User: The target is a bacterial MIP18 family-like domain-containing protein, and the binder is a 74-residue minibinder.

Target: MREALKEVIDPEIGVNIVDLGLVYRIERTEARIVVTMTMTSPACPMAGVVIDDVQATLGELTSDALPVDVDLVWEPPWAPKMMSEAAREQMGWPIA

Starting design: GPPPSGPDAREYRMFMDFVARNLLEEASRYAREDGLPFDPERFYRIKREEGPEAALRWLREAFAELYMPRKARR

Backbone model:
């Protein structure tokens, strides 16, 4: 499931949400899938677009058509250190 | 919570600068492709007069208005 979410791009940044470190947890039960995630800023007007893409991407993976719930959280707050090395390289991020 | 300080504050500021640059480029491209107006000088005017956070907030909304019709298009 986490690899599939690499198809979901934050449109403000142009980097996938997994490499940005926005996906905190993915839980699957027999009844549903729950994705716990954040955004790079609480002021981002594109959160709904990203959430819809998460739900569509994971919904396509399951033959059971399990509901996909997204839990948008702000703790811990996102910080650039949560980005993967691949994301930093893609963005041309300097070494600390 | 408290604002970041030290290396975290610098890295966060660099990230916000990257976001602003990327949004300016993409908004300009989308507006050109769709034949819509977009004025990057308004971003810099707001930044000068109201600060970088207000400018980025404006830019995010301007970008969303250009992006959302493209996402919703048939």
């Amino acid at each position: 499931m986490r690899e599939a979410l690499k198809e979901v791009i934050d449109p403000e940044i142009g980097v996938n949400i997994v490499d940005l470190g926005l996906v905190y947890r993915i839980e699957r039960t027999e009844a549903r899938i729950v994705v716990t995630m954040t955004m790079t800023s609480p002021a981002c007007p594109m959160a709904g677009v990203v959430i819809d893409d998460v739900q569509a991407t994971l919904g396509e993976l399951t033959s059971d058509a399990l509901p996909v719930d997204v839990d948008l959280v702000w703790e811990p707050p996102w910080a650039p250190k949560m980005m993967s090395e691949a994301a930093r390289e893609q963005m041309g991020w300097p070494i600390a | 919570g408290p604002p970041p300080s030290g290396p975290d504050a610098r890295e966060y500021r660099m990230f916000m600068d990257f976001v602003a640059r990327n949004l300016l480029e993409e908004a300009s491209r989308y507006a050109r492709e769709d034949g819509l107006p977009f004025d990057p000088e308004r971003f810099y005017r707001i930044k000068r007069e109201e600060g970088p956070e207000a400018a980025l907030r404006w830019l995010r909304e301007a970008f969303a208005e250009l992006y959302m019709p493209r996402k919703a298009r048939r």

How does this design sit on the target?

Advisor: It uses its first and third helices. On helix 1, Glu11, Tyr12, Met14, Phe15 and Phe18 cover a largely nonpolar patch that includes target Trp78, Pro80, Met91 and Trp93, while binder Asn22 and Leu23 meet target Glu12. Helix 3 runs across target Pro11, Pro45, Met46 and Val49, with salt bridges to target Glu12 and Asp53. All structures and binding effects here come from computed models of the complex, not from measurements.

User: Each step is compared with the parent sequence, the best binder so far. What does the swap Leu23His do?

Advisor: Predicted binding is far weaker. Leu23 rests against target Glu12, whereas the histidine variant cannot be placed reliably on the target. A rigid, polar ring may fit poorly where an aliphatic side chain sits.

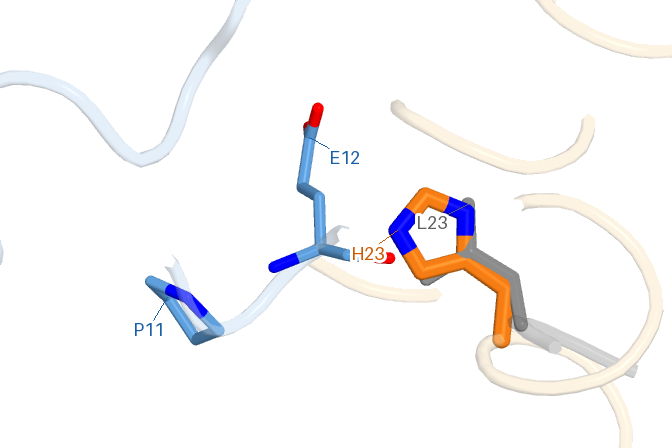
Leu23His near target Pro11 and Glu12, with the old side chain gray, the new one orange and target residues blue. Here and below, any dashes link polar atoms that lie close in one sampled model; the discussion ignores those that don't recur across predictions.

User: What about Phe63Ile, on helix 3?

Advisor: It ranks far worse. Phe63 lies against target Pro11, and with isoleucine the model finds no dependable binding arrangement. Aromatic rings often pack well on proline, so the loss of that flat face is a plausible cause.

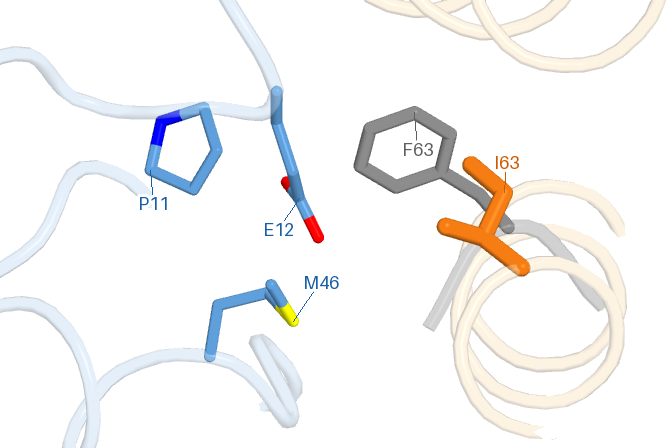
Phe63Ile laid onto the earlier design's pose, with target Pro11, Glu12 and Met46.

User: And Leu23Ile together with Arg42Glu?

Advisor: Predicted affinity is about the same, so neither swap is kept. Ile23 touches target Glu12 as leucine does, suggesting that another aliphatic residue can serve here. Binder position 42, on helix 2, makes no lasting target contact with either charge.

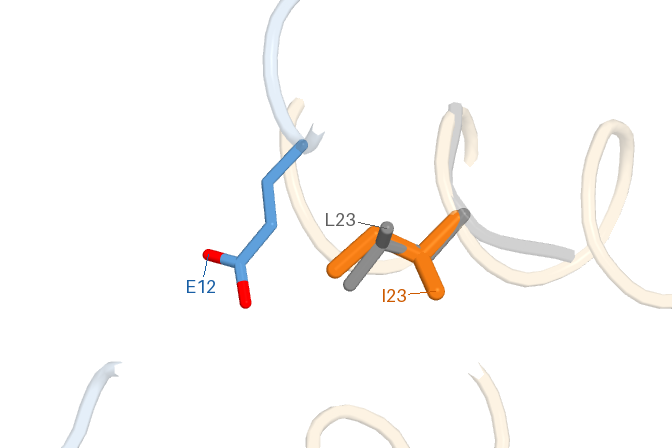
Leu23Ile beside target Glu12.

User: What happens with Arg60Ser?

Advisor: The ranking hardly moves, and the parent sequence stays. Arg60, on helix 3, touches target Pro45 and forms a salt bridge with target Glu12. Serine keeps the proline contact and hydrogen-bonds to the glutamate, which may compensate for the lost charge pair.

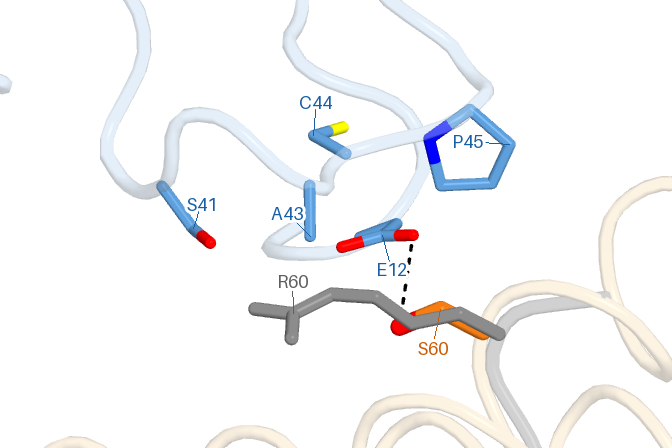
Arg60Ser with target Glu12, Ser41, Cys44 and Pro45.

User: How do Glu11Gln and Phe15Leu fare together?

Advisor: The pair is predicted to impair binding. Binder Glu11 touches target Pro80 and hydrogen-bonds to target Trp93, while Phe15 nestles among target Ile13, Thr40, Trp78, Pro80, Met83, Met91 and Trp93. The variant's placement is uncertain. Leucine may underfill that pocket, but this step cannot separate the swaps.

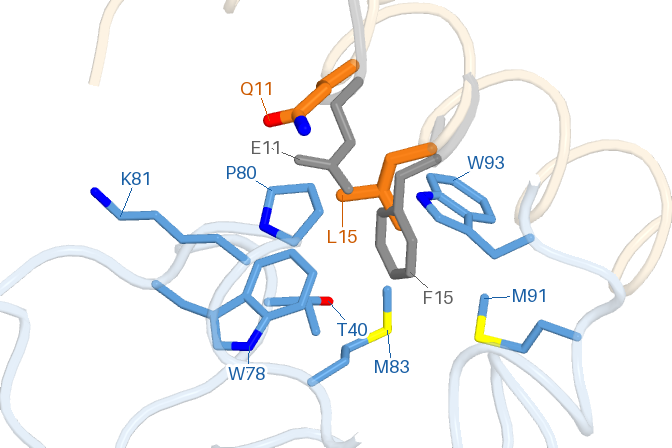
Phe15Leu and Glu11Gln laid onto the earlier design's pose, with target Trp78, Pro80, Met83, Met91 and Trp93.

User: What does Lys71Arg do?

Advisor: Predicted affinity increases, and this variant becomes the parent sequence. Near the end of helix 3, both side chains lie against target Val49 and form a salt bridge with target Asp53. Arginine's broad guanidinium group may pair better with the carboxylate, although the unchanged contacts do not establish that.

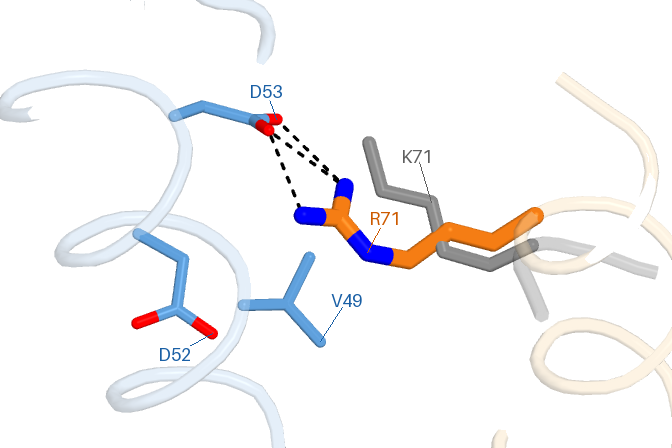
Lys71Arg with target Val49, Asp52 and Asp53.

User: With Arg71 in place, how does Phe63Met do?

Advisor: The calculation strongly disfavors it. In this parent sequence, Phe63 contacts target Pro11, Glu12 and Met46, while methionine only grazes Pro11 and Met46. Binder Ala64 gains contact with target Met46, and binder Glu61 loses target Pro45. A flexible chain seems a poor substitute for the ring.

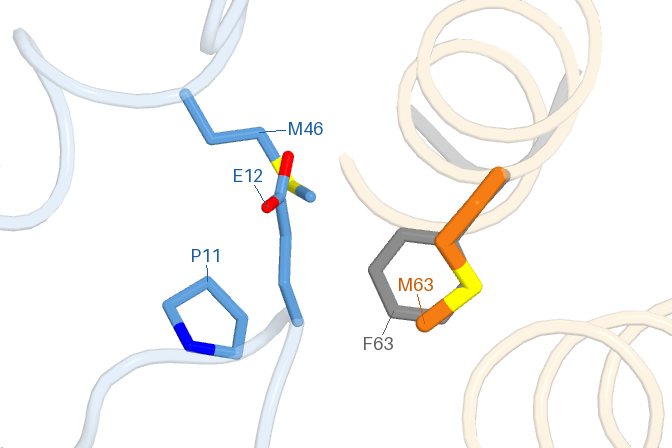
Phe63Met among target Pro11, Glu12 and Met46.

User: And Phe63Val?

Advisor: It ranks worse than the parent sequence. Of the ring's contacts, valine retains only a faint touch on target Met46. It is probably too short to span the site, and being hydrophobic again appears insufficient.

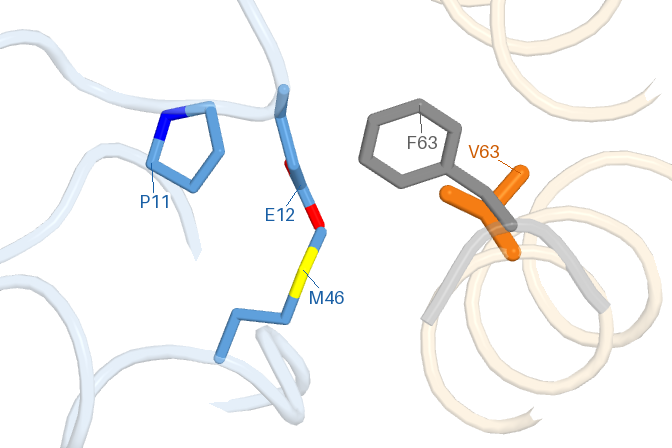
Phe63Val with target Pro11, Glu12 and Met46.

User: What about reversing a charge with Glu11Arg?

Advisor: Predicted affinity decreases. In the current parent sequence, Glu11 also forms a salt bridge with target Arg88. Arginine loses that, the contact with target Pro80 and the hydrogen bond, keeping only its packing against target Trp93. The binder shifts: Phe15 loses target Thr40, Pro80 and Met83, while Phe18 gains target Val15, Met83 and Gln90. Repulsion from target Arg88 may contribute.

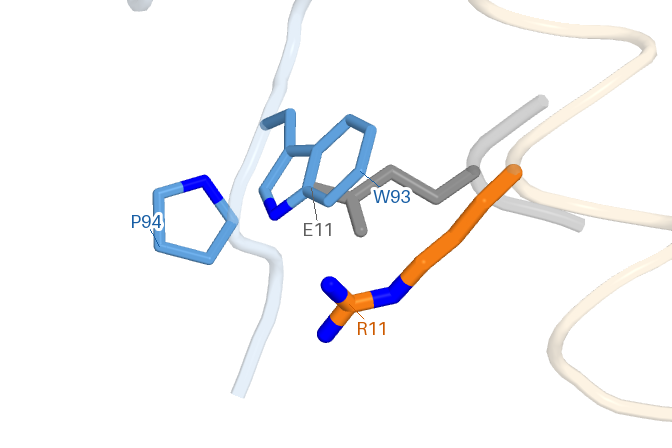
Glu11Arg with target Trp93 and Pro94, the old binder laid onto the new pose.

User: How does Glu11Asp compare?

Advisor: Predicted binding is essentially unchanged, and Glu11 stays. Aspartate still rests on target Pro80 and Trp93 but lacks the salt bridge and hydrogen bond. Those polar links therefore seem dispensable when the packing and negative charge remain.

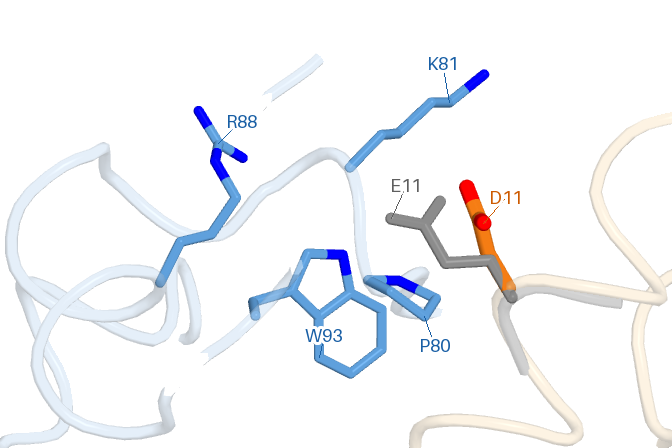
Glu11Asp with target Pro80, Lys81, Arg88 and Trp93.

User: What comes of Phe15Tyr with Asn22Leu?

Advisor: Predicted affinity decreases sharply, and no reliable complex emerges. Tyrosine adds a hydroxyl to the mostly nonpolar pocket around binder Phe15, and leucine lacks the amide that lets Asn22 hydrogen-bond to the backbone of target Glu12. Either change, or both, could be responsible.

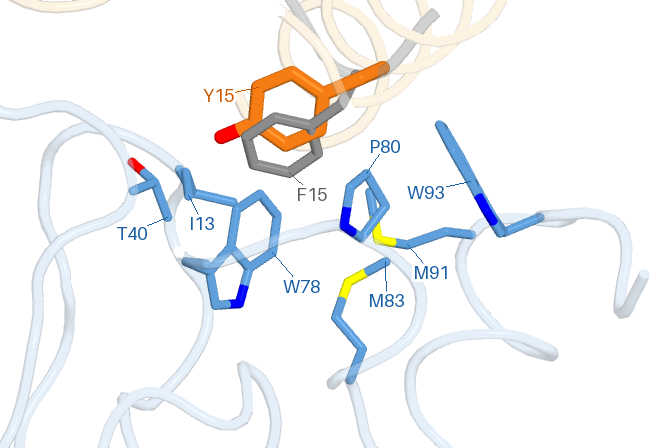
Phe15Tyr among target Ile13, Thr40, Trp78, Pro80, Met83, Met91 and Trp93.

User: And Glu11Gln with Val19Phe?

Advisor: This combination ranks far worse, with too uncertain a placement to read new contacts. Val19, on helix 1, only brushes target Glu12 and Ile13, and a bulky ring might crowd that loop. Glutamine removes the charge facing target Arg88, but its share of the loss is unknown.

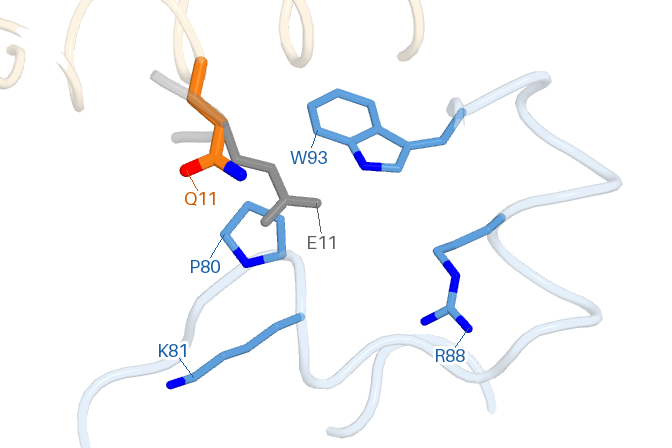
Glu11Gln with target Pro80, Lys81, Arg88 and Trp93.

User: What do Glu61Leu and Arg74His do?

Advisor: They rank about level with the parent sequence and are not carried forward. Leu61, on helix 3, touches target Pro45 just as glutamate does. At the binder's tail, histidine gives up Arg74's salt bridge to target Asp53, hinting that this link matters little.

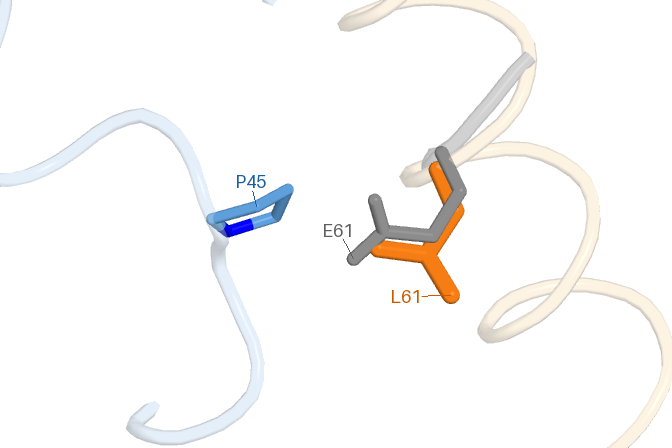
Glu61Leu beside target Pro45.

User: How about Asn22Gln?

Advisor: There is no clear change in predicted affinity, so Asn22 stays. The longer amide loses the hydrogen bond to the backbone of target Glu12 and just skims target Ile13. Binder Glu11 also loses its hydrogen bond to target Trp93. The contacts do not explain why these losses cost so little.

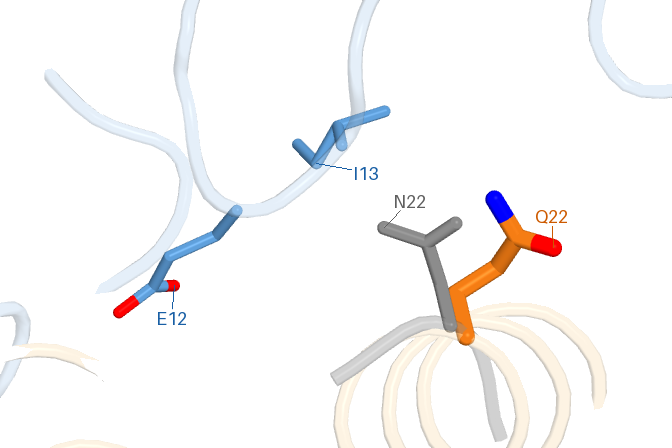
Asn22Gln near target Glu12 and Ile13.

User: What does Tyr12Trp do?

Advisor: It is predicted to improve binding and joins the parent sequence. Tyrosine touches only target Pro80, whereas tryptophan spreads across target Trp78, Ala79 and Pro80. Binder Phe18 also gains target Ile13, and binder Tyr67 gains target Val49, although Glu11 loses its hydrogen bond to target Trp93. The larger ring probably helps by covering more nonpolar surface.

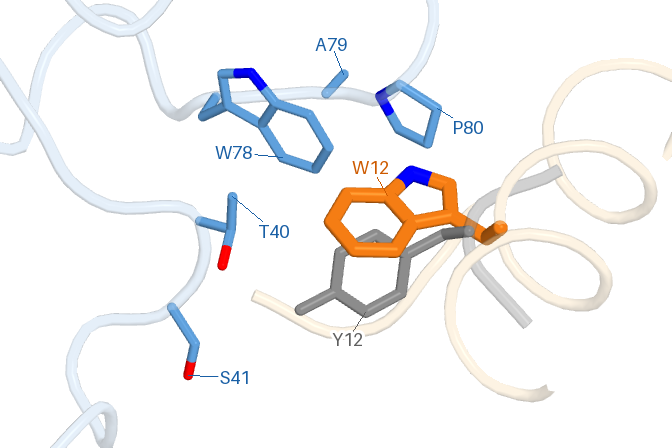
Tyr12Trp with target Thr40, Ser41, Trp78, Ala79 and Pro80.

User: What about Phe18Tyr with Asn22Arg?

Advisor: Predicted binding is stronger, and both swaps are carried forward. Tyr18 keeps the ring's contacts with target Ile13 and Met91 and adds a hydrogen bond to the Ile13 backbone. Where Asn22 bonds only to the backbone of target Glu12, Arg22 bonds to that of Pro11, Glu12 and Ile13, and lies against the latter pair. The loop's backbone appears to suit these donors, though neither swap can be credited alone.

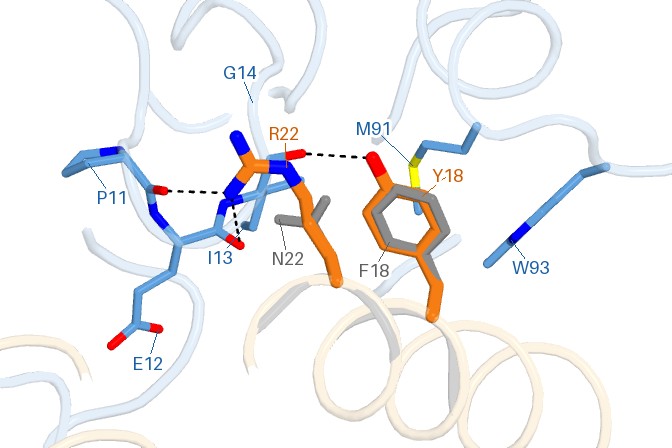
Asn22Arg and Phe18Tyr with target Pro11, Glu12, Ile13, Gly14 and Met91.

User: From there, how do Arg22His and Phe63Leu fare?

Advisor: They are heavily disfavored by the calculation, which cannot settle on a binding position. Histidine probably cannot reproduce arginine's reach along the target backbone, and leucine removes the ring against target Pro11, Glu12 and Met46. This agrees with the other swaps at binder position 63, without isolating either change.

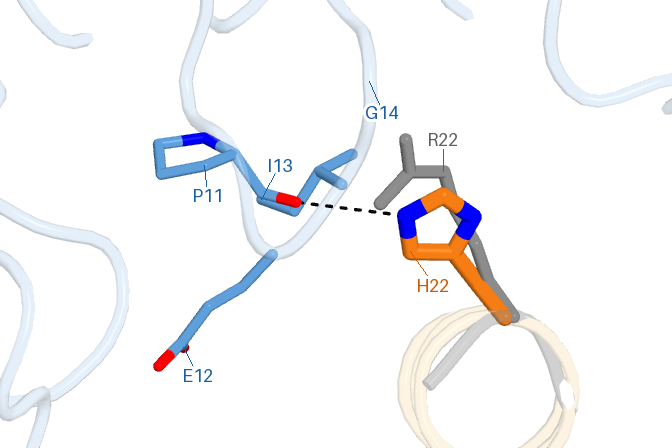
Arg22His near target Pro11, Glu12, Ile13 and Gly14.

User: And Pro4Ser?

Advisor: It ranks worse. Neither residue, in the binder's opening loop, holds a contact with the target, yet the binder shifts. Its Glu11, Trp12 and Phe15 lose their links to target Arg88, Ala79 and Thr40, respectively. Binder Met14 gains target Met91, and Tyr18 gains target Val15 and Gln90. Proline may restrain the loop, but no direct contact explains the shift.

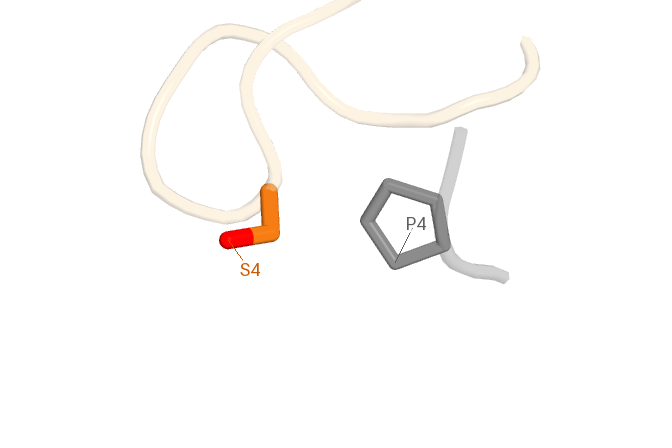
Pro4Ser, with the old binder laid onto the new pose.

User: Which design ranks best overall?

Advisor: The one carrying Tyr12Trp, Phe18Tyr, Asn22Arg and Lys71Arg. It ranks far better than the start, and its interface is predicted with confidence.

Final design: GPPPSGPDAREWRMFMDYVARRLLEEASRYAREDGLPFDPERFYRIKREEGPEAALRWLREAFAELYMPRRARR

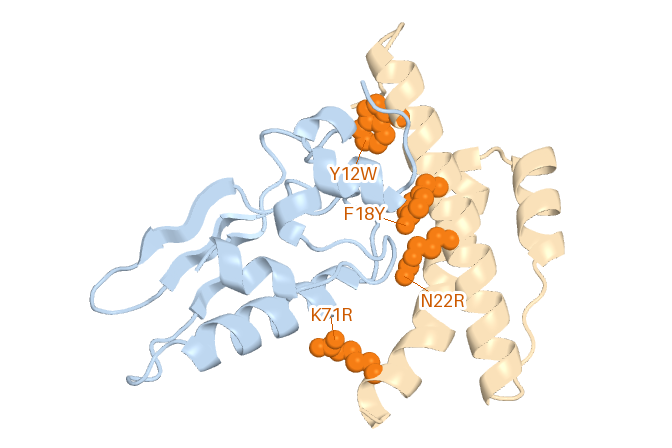
The whole final complex, with the target pale blue, the binder pale orange and side chains that differ from the start as orange spheres.

User: So what does this target want from a binder?

Advisor: The predictions favor aromatic packing, supported by hydrogen bonds to a target loop. On helix 1, they favor Phe15 in the pocket lined by target Trp78, Met83, Met91 and Trp93, and a broad Trp12 over target Trp78 to Pro80. Binder Tyr18 and Arg22 are favored as a pair, bonding to the target backbone from Pro11 to Ile13. On helix 3, the preferences are Phe63 against target Pro11 and Met46, and Arg71 beside target Asp53. Binder Tyr67 and Met68 add nonpolar contacts, though neither is varied.

The calculation tolerates either acidic residue at binder position 11, serine at 60 and, within paired swaps, isoleucine at 23 and changes at 42, 61 and 74. It disfavors every nonaromatic replacement tried at 63, histidine at 23, arginine at 11 and serine in place of Pro4. Replacing Phe15 also looks risky, although that evidence comes only from paired swaps.